# Editing a nanobody against a C40 family peptidase

The target is a C40 family peptidase from Bacillota.

Target sequence: MGVPYVWGGTAPDGWDCSGYTQYVMKENGITIPRTAVEQYNTGTAVNKTDLKAGDLVFFTTYKPGASHVGFYMGDGKFIHASSAAKEVTINSLSEDYYTQHYIGARRYIQ

Starting nanobody, numbered sequentially along the chain: QVQLVESGGGLVQPGRSLRLSCAASGYILVPALTAWYRQAPGKQRELVASINLYDITNYADSVKGRFTISRDNGKNTVYLQMNSLKPEDTAVYYCNVRANDYWGQGTQVTVSS

All structures and binding outcomes described here are computed predictions, not measurements.

## 1. L53→R

Predicted affinity for the target is reduced after L53→R, which puts a long, positively charged side chain in place of a hydrophobic one in the binder's CDR2. Neither this mutant nor the starting design is placed reliably on the target, so no contact explains the loss. The parent, meaning the best design so far, remains the starting nanobody.

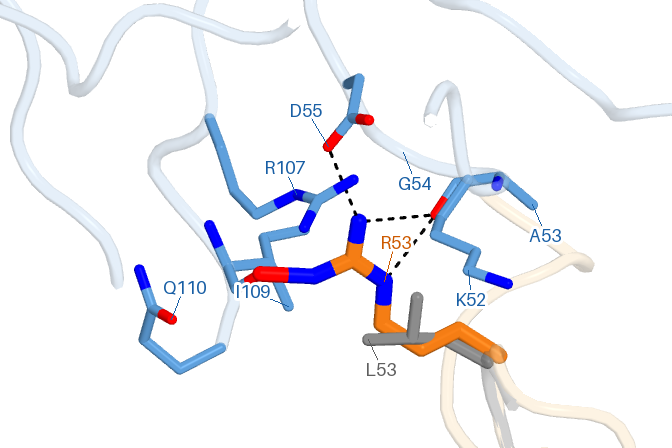
L53→R with the parent laid onto the mutant's pose, showing the old side chain in gray, the new in orange, and target residues including A53, G54, D55 and R107 in blue. Each close-up shows one of several predicted models, with close polar atoms joined by dashes; the text follows the consensus of the predictions, so the two can differ.

## 2. N100→W

N100→W is expected to weaken the complex. A small polar amide in the binder's CDR3 becomes a bulky indole, which offers more surface for burial but needs room to fit. The binding mode stays uncertain, and the edit is dropped.

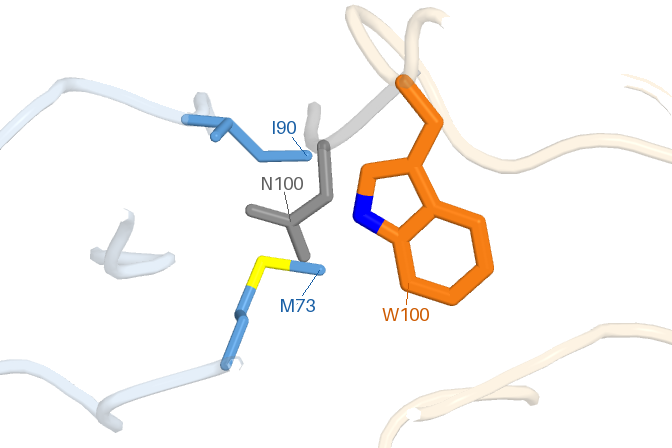
N100→W near target M73 and I90, with the parent laid onto the mutant's pose.

## 3. Y27→S, L53→I and A99→F

Compared with the parent, a binder carrying Y27→S, L53→I and A99→F shows looser predicted binding. CDR1 loses an aromatic ring, CDR3 gains one, and CDR2 exchanges leucine for its β-branched isomer. The three effects cannot be separated, and none of the edits is kept.

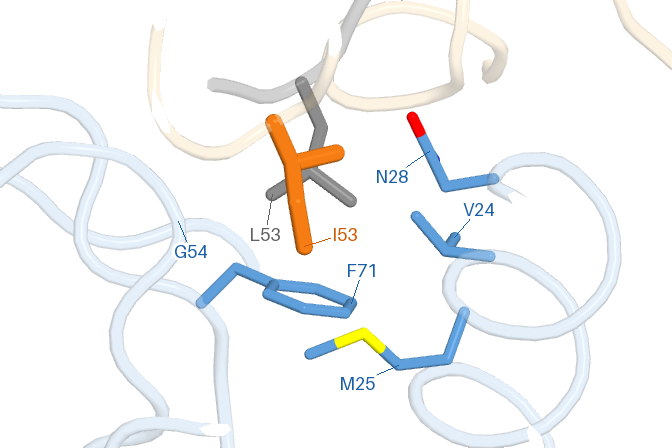
L53→I with target V24, M25, N28, G54 and F71.

## 4. G26→D, P31→T and L53→S

What G26→D, P31→T and L53→S produce is weaker modelled binding. All three make the binder's loops more polar, adding a carboxylate and a hydroxyl to CDR1 and another hydroxyl to CDR2. No dependable pose shows whether these groups find partners, and the parent stands.

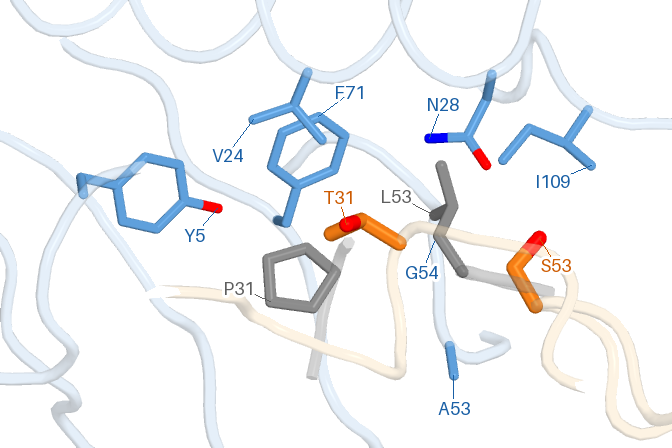
P31→T and L53→S with target residues including V24, N28, G54 and F71.

## 5. Y54→E, N100→L and Y102→F

Introduced into the parent, Y54→E, N100→L and Y102→F are predicted to loosen binding. The binder's CDR2 trades an aromatic ring for a negative charge, while CDR3 loses two hydrogen-bonding groups. The interface is too uncertain to supply a reason, and the mutant is set aside.

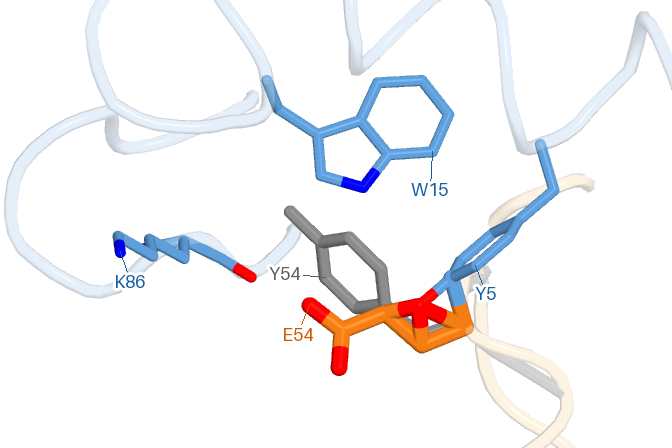
Y54→E near target Y5, W15 and K86, with the parent laid onto the mutant's pose.

## 6. L53→I and A99→G

Computed affinity falls after L53→I and A99→G, so neither is retained. The first edit changes side-chain shape in the binder's CDR2, and the second makes the CDR3 backbone more flexible. Isoleucine has now appeared in two unfavorable mutants, but never alone, so its own effect is unknown.

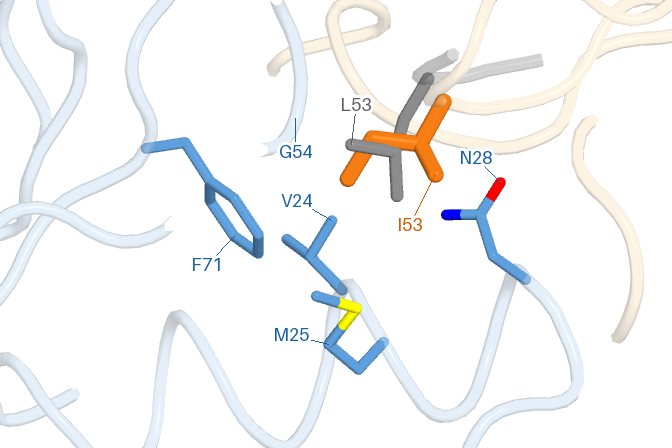
L53→I beside target V24, M25, N28, G54 and F71.

## 7. P31→T and Y54→L

P31→T and Y54→L are expected to weaken the association with the target. Threonine releases the backbone restraint of proline in the binder's CDR1, and leucine keeps hydrophobic bulk in CDR2 without a ring or hydroxyl. The nanobody still has no settled placement, and the parent is unchanged.

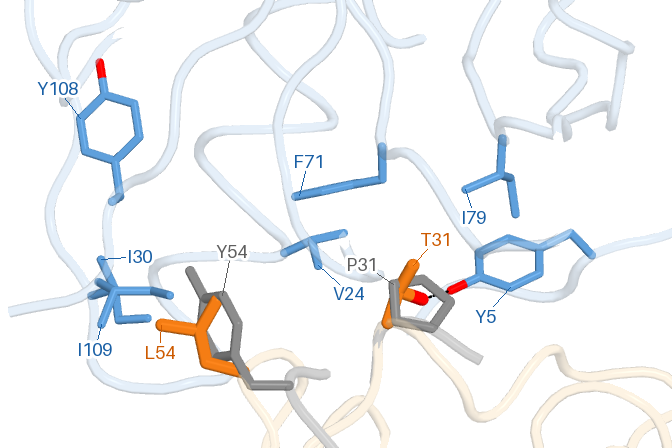
P31→T and Y54→L with target residues including V24, I30, F71 and Y108.

## 8. Y54→D and Y102→D

Relative to the parent, Y54→D and Y102→D give looser predicted binding and are discarded. Tyrosines in the binder's CDR2 and CDR3 become short acidic residues, which are costly to bury. Lost aromatic surface could matter, although there are no trustworthy contacts to support that inference.

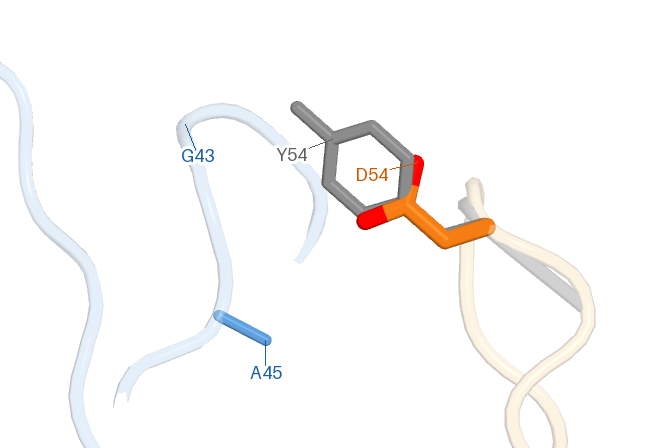
Y54→D near target G43 and A45, with the parent laid onto the mutant's pose.

## 9. P31→S and L53→M

What follows from P31→S and L53→M is weaker computed binding. Serine makes the binder's CDR1 more polar and less constrained, while methionine offers CDR2 a more flexible hydrophobic chain. The pose remains unresolved, and neither edit goes forward.

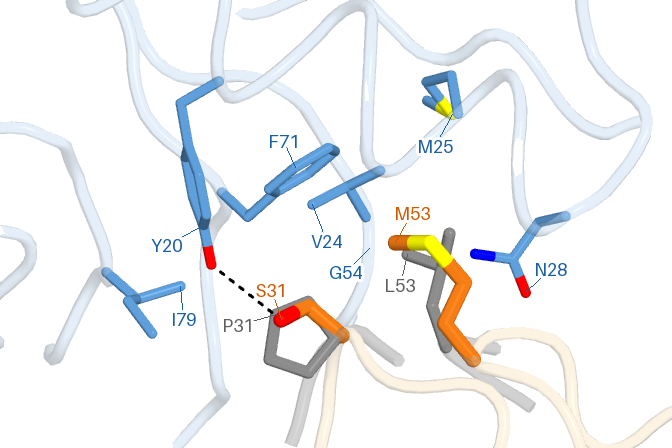
P31→S and L53→M with target residues including V24, M25, N28 and F71.

## 10. P31→A

Made alone in the parent, P31→A loosens predicted binding and is rejected. In this background, proline therefore suits the binder's CDR1 better than alanine does. Either its rigidity or its larger nonpolar surface might be responsible, but the uncertain structures cannot distinguish them.

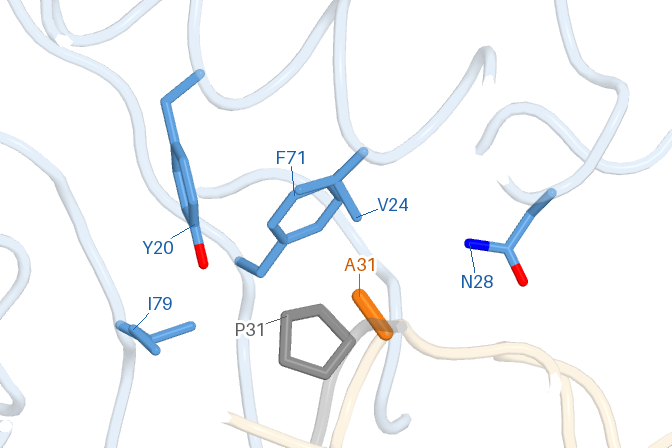
P31→A with target Y20, V24, N28, F71 and I79.

## 11. P31→F and L33→P

Predicted affinity improves after P31→F and L33→P, and this mutant becomes the parent. For the first time, the nanobody takes up a credible pose. Binder F31 lies against a largely nonpolar patch formed by target A53, G54, F71, M73 and I79, and its backbone hydrogen-bonds to target N28. Binder P33 rests on the helical target residues E27 and N28.

A phenyl ring is a natural match for such a patch, and proline may hold the neighboring CDR1 backbone in a suitable shape. Because the edits arrive together, neither can take sole credit.

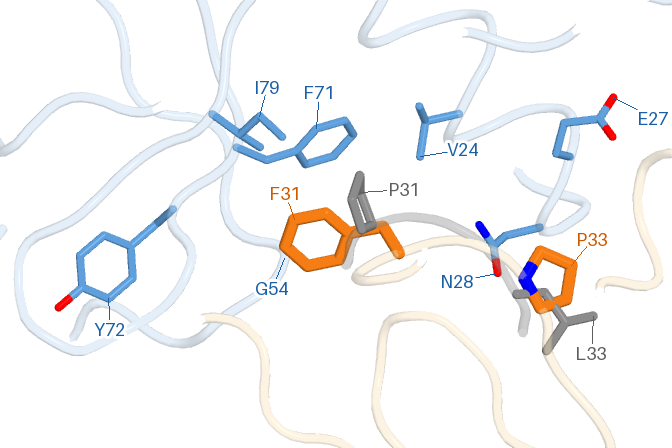
P31→F and L33→P with target residues including E27, N28, F71 and I79.

## 12. Y54→D and N100→G

Y54→D and N100→G are expected to weaken the complex greatly. In the parent, binder Y54 lies against target I30 and G54, and binder N100 hydrogen-bonds to target Y23. The mutant loses its defined pose altogether. Aspartate is probably a poor substitute for a ring on that nonpolar surface, and glycine has no side chain to offer, so either edit could contribute. Both are dropped.

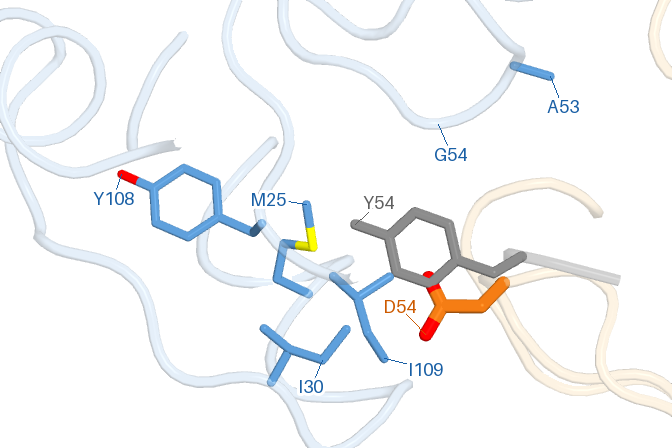
Y54→D with the mutant laid onto the parent's pose, among target residues including I30, G54 and Y108.

## 13. A32→M, T34→S and N52→L

Compared with the parent, A32→M, T34→S and N52→L produce tighter predicted binding, and all three are carried forward. Binder A32 only grazes target N28, whereas M32 reaches along the target helix to Y23, V24 and E27. Binder position 34 makes no persistent contact before or after, and position 52 merely brushes target N28 in both forms.

Added packing by the long, flexible methionine is the likeliest explanation, though it is not tested alone. The gain comes even though binder Y54 loses its contact with target I30.

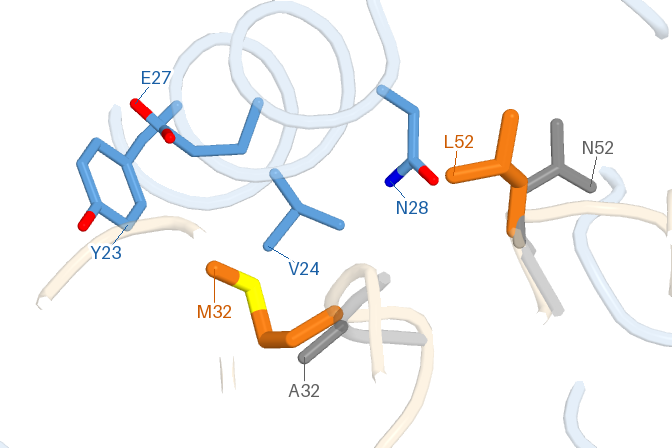
A32→M and N52→L with target Y23, V24, E27 and N28.

## 14. I28→P, M32→A and L52→N

What I28→P, M32→A and L52→N produce is much weaker modelled binding. Shortening binder M32 to alanine removes its packing against target Y23, V24 and E27. Binder P28 meets target W15 and Y20, where I28 had met V88, and binder position 52 stays at the margin of target N28. A regained hydrogen bond from binder N100 to target Y23 does not make up the difference.

The result fits an important role for methionine, although the extra proline may also distort CDR1. The parent is retained.

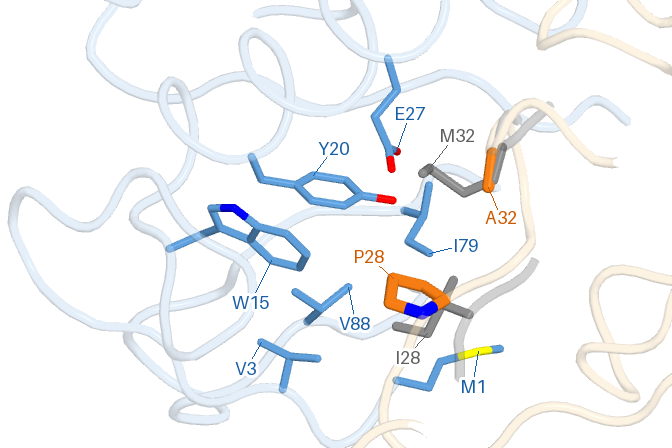
I28→P and M32→A with target residues including W15, Y20, E27 and V88.

## 15. F31→P

Placed in the parent, F31→P roughly preserves predicted binding. Binder P31 keeps the backbone hydrogen bond to target N28 and touches V24 and F71, in place of the broader patch covered by phenylalanine. The pose shifts: binder I28 moves from target V88 to I90, binder V30 leaves target I79, and binder Y54 exchanges its hydrogen bond to the target Y108 backbone for one to target D55.

The aromatic ring is thus dispensable in this background, perhaps because the rearrangement compensates for it. With no clear gain, the parent keeps F31.

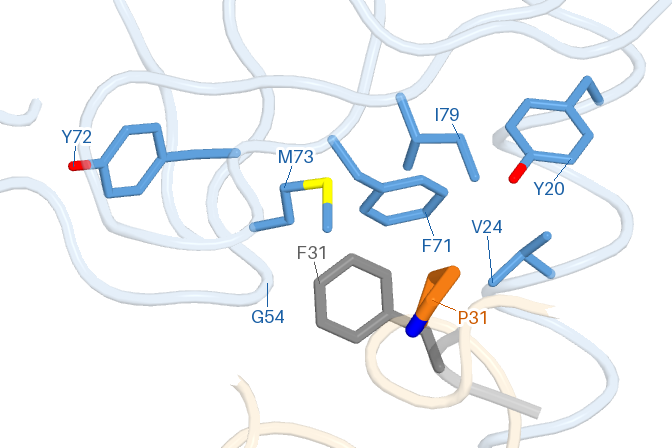
F31→P with target residues including V24, G54, F71, M73 and I79.

## 16. F31→L and P33→G

Computed affinity is reduced after F31→L and P33→G, and the parent stands. Binder L31 retains the backbone bond to target N28 and the packing against A53, G54 and F71, but does not reach M73 or I79. Binder G33 only skims target N28, where proline had covered both E27 and N28. Elsewhere, binder L53 gains contact with target G54, and binder Y54 again switches its hydrogen bond from target Y108 to D55.

Since position 31 tolerates the smaller proline, lost packing and rigidity at position 33 are a plausible cause, although leucine is not ruled out.

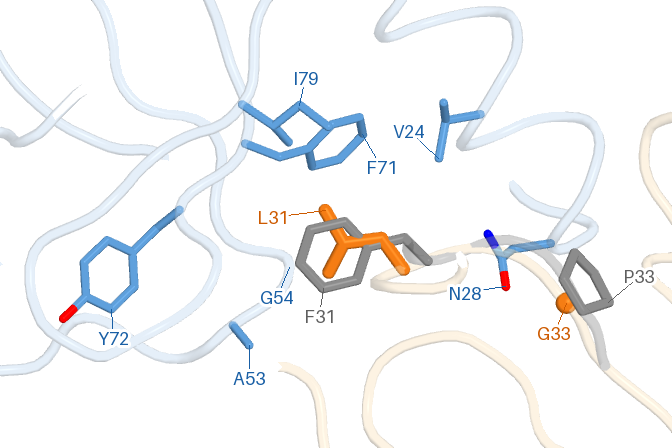
F31→L and P33→G with target residues including N28, A53, G54 and F71.

## 17. G26→D

G26→D is expected to strengthen the complex, and the mutant becomes the parent. Neither glycine nor aspartate at this CDR1 position holds a steady contact with the target, so direct interactions do not explain the gain. Binder Y27 newly packs against target I90, while binder I28, V30 and A99 lose contact with target V88, M73 and E27, respectively.

Replacing glycine may narrow the range of shapes available to the loop and so reposition its neighbors. The same edit appears in the unfavorable fourth mutant, which suggests that its value depends on the surrounding sequence or can be masked by other edits.

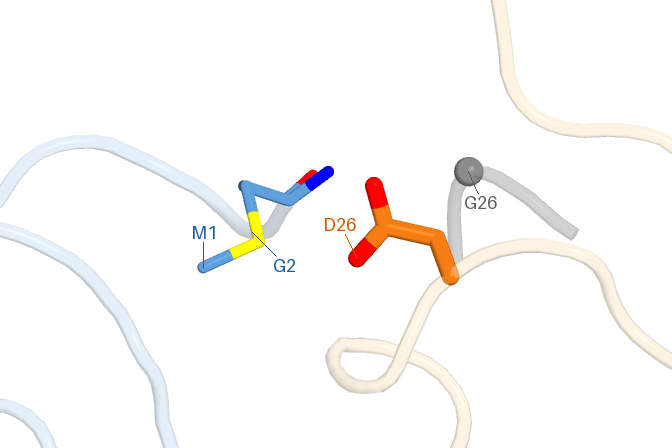
G26→D near target M1 and G2, with the previous parent laid onto the mutant's pose.

## 18. Y27→I, R98→D and D101→K

Set against the parent, Y27→I, R98→D and D101→K give looser predicted binding and are not kept. Binder Y27 packs against target I79 and I90, whereas I27 has no stable partner. In CDR3, binder R98 lightly touches target E27; D98 packs against target Y23 and E27 and hydrogen-bonds to Y23, but brings its negative charge close to that of E27. Binder K101 just reaches target Y23, where D101 had no lasting contact.

The pose also moves. Binder I28 and V30 gain target I79 and M73, respectively, while binder M32 loses target Y23 and binder Y54 loses target R107. Lost aromatic packing and charge repulsion may together outweigh the new contacts.

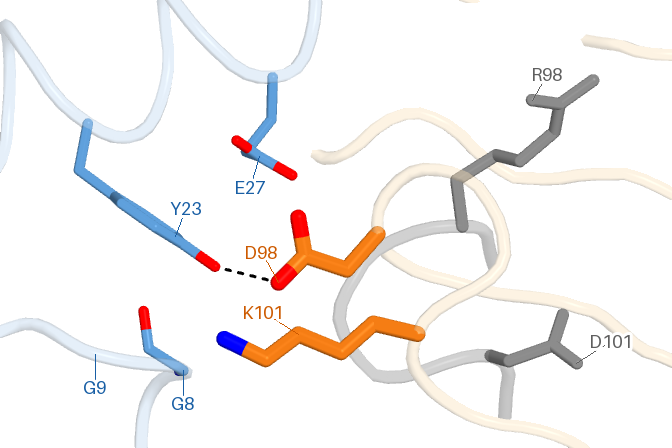
R98→D and D101→K with target G8, G9, Y23 and E27.

## 19. Y27→I and A99→R

What Y27→I and A99→R produce is far weaker predicted binding. As the pose shifts, binder position 27 leaves target I79 and I90 and only grazes V6 and G8, and binder M32 loses target V24. Binder A99 lightly touches target Y23 and E27, and R99 does no more than brush E27 despite its complementary charge.

Both mutants with isoleucine at position 27 lose the tyrosine's packing, suggesting that a shorter, branched side chain cannot replace the ring. The larger loss here may reflect the different accompanying edits, including the bulk of arginine. The parent is retained.

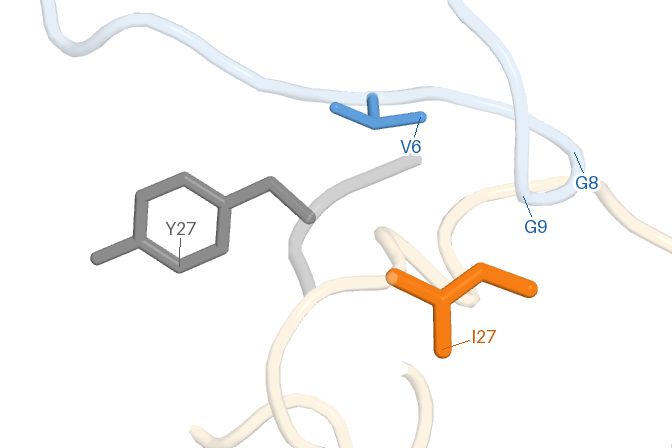
Y27→I near target V6, G8 and G9, with the parent laid onto the mutant's pose.

## The final design and what the target favors

The best design is mutant 17, which carries G26→D, P31→F, A32→M, L33→P, T34→S and N52→L. It is predicted to bind far better than the starting nanobody, and its interface is modelled with moderate confidence.

Final sequence: QVQLVESGGGLVQPGRSLRLSCAASDYILVFMPSAWYRQAPGKQRELVASILLYDITNYADSVKGRFTISRDNGKNTVYLQMNSLKPEDTAVYYCNVRANDYWGQGTQVTVSS

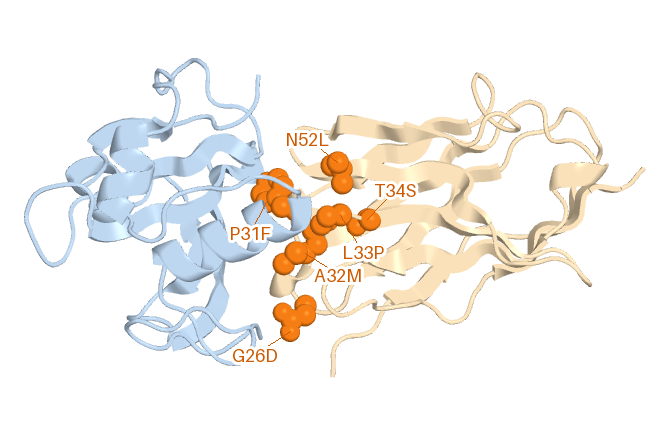
The whole final complex, with the target in pale blue, the binder in pale orange and the side chains that differ from the start as orange spheres.

The predictions favor a largely hydrophobic CDR1 spread across the target's helix and strands. Binder Y27 covers target I79 and I90, binder I28 meets target W15 and Y20, and binder V30 adds to the packing on I79. Binder position 31 accepts phenylalanine or proline, both of which contact target F71 and form a backbone hydrogen bond to target N28. Along the helix, the favored combination is a long nonpolar side chain at binder position 32 and proline at 33, though neither is tested in isolation. In this loop, aspartate is preferred to glycine at position 26, apparently for indirect reasons.

CDR2 completes the interface with two original residues, one aliphatic and one aromatic. Binder L53 packs against target M25, N28 and G54 and makes a further backbone hydrogen bond to N28. Binder Y54 lies against target G54 and R107 and hydrogen-bonds to the backbone of G54 and Y108, a double role that suits tyrosine.

The predictions disfavor designs that remove the ring at binder position 27 or 54, shrink position 32, put glycine at 33, or bring an acidic residue close to target E27. These cautions come from combined edits, so they are less certain for any one substitution. No mutant with an edited CDR3 is predicted to improve on its parent, and the favored designs are those that refine CDR1 while keeping binder L53 and Y54.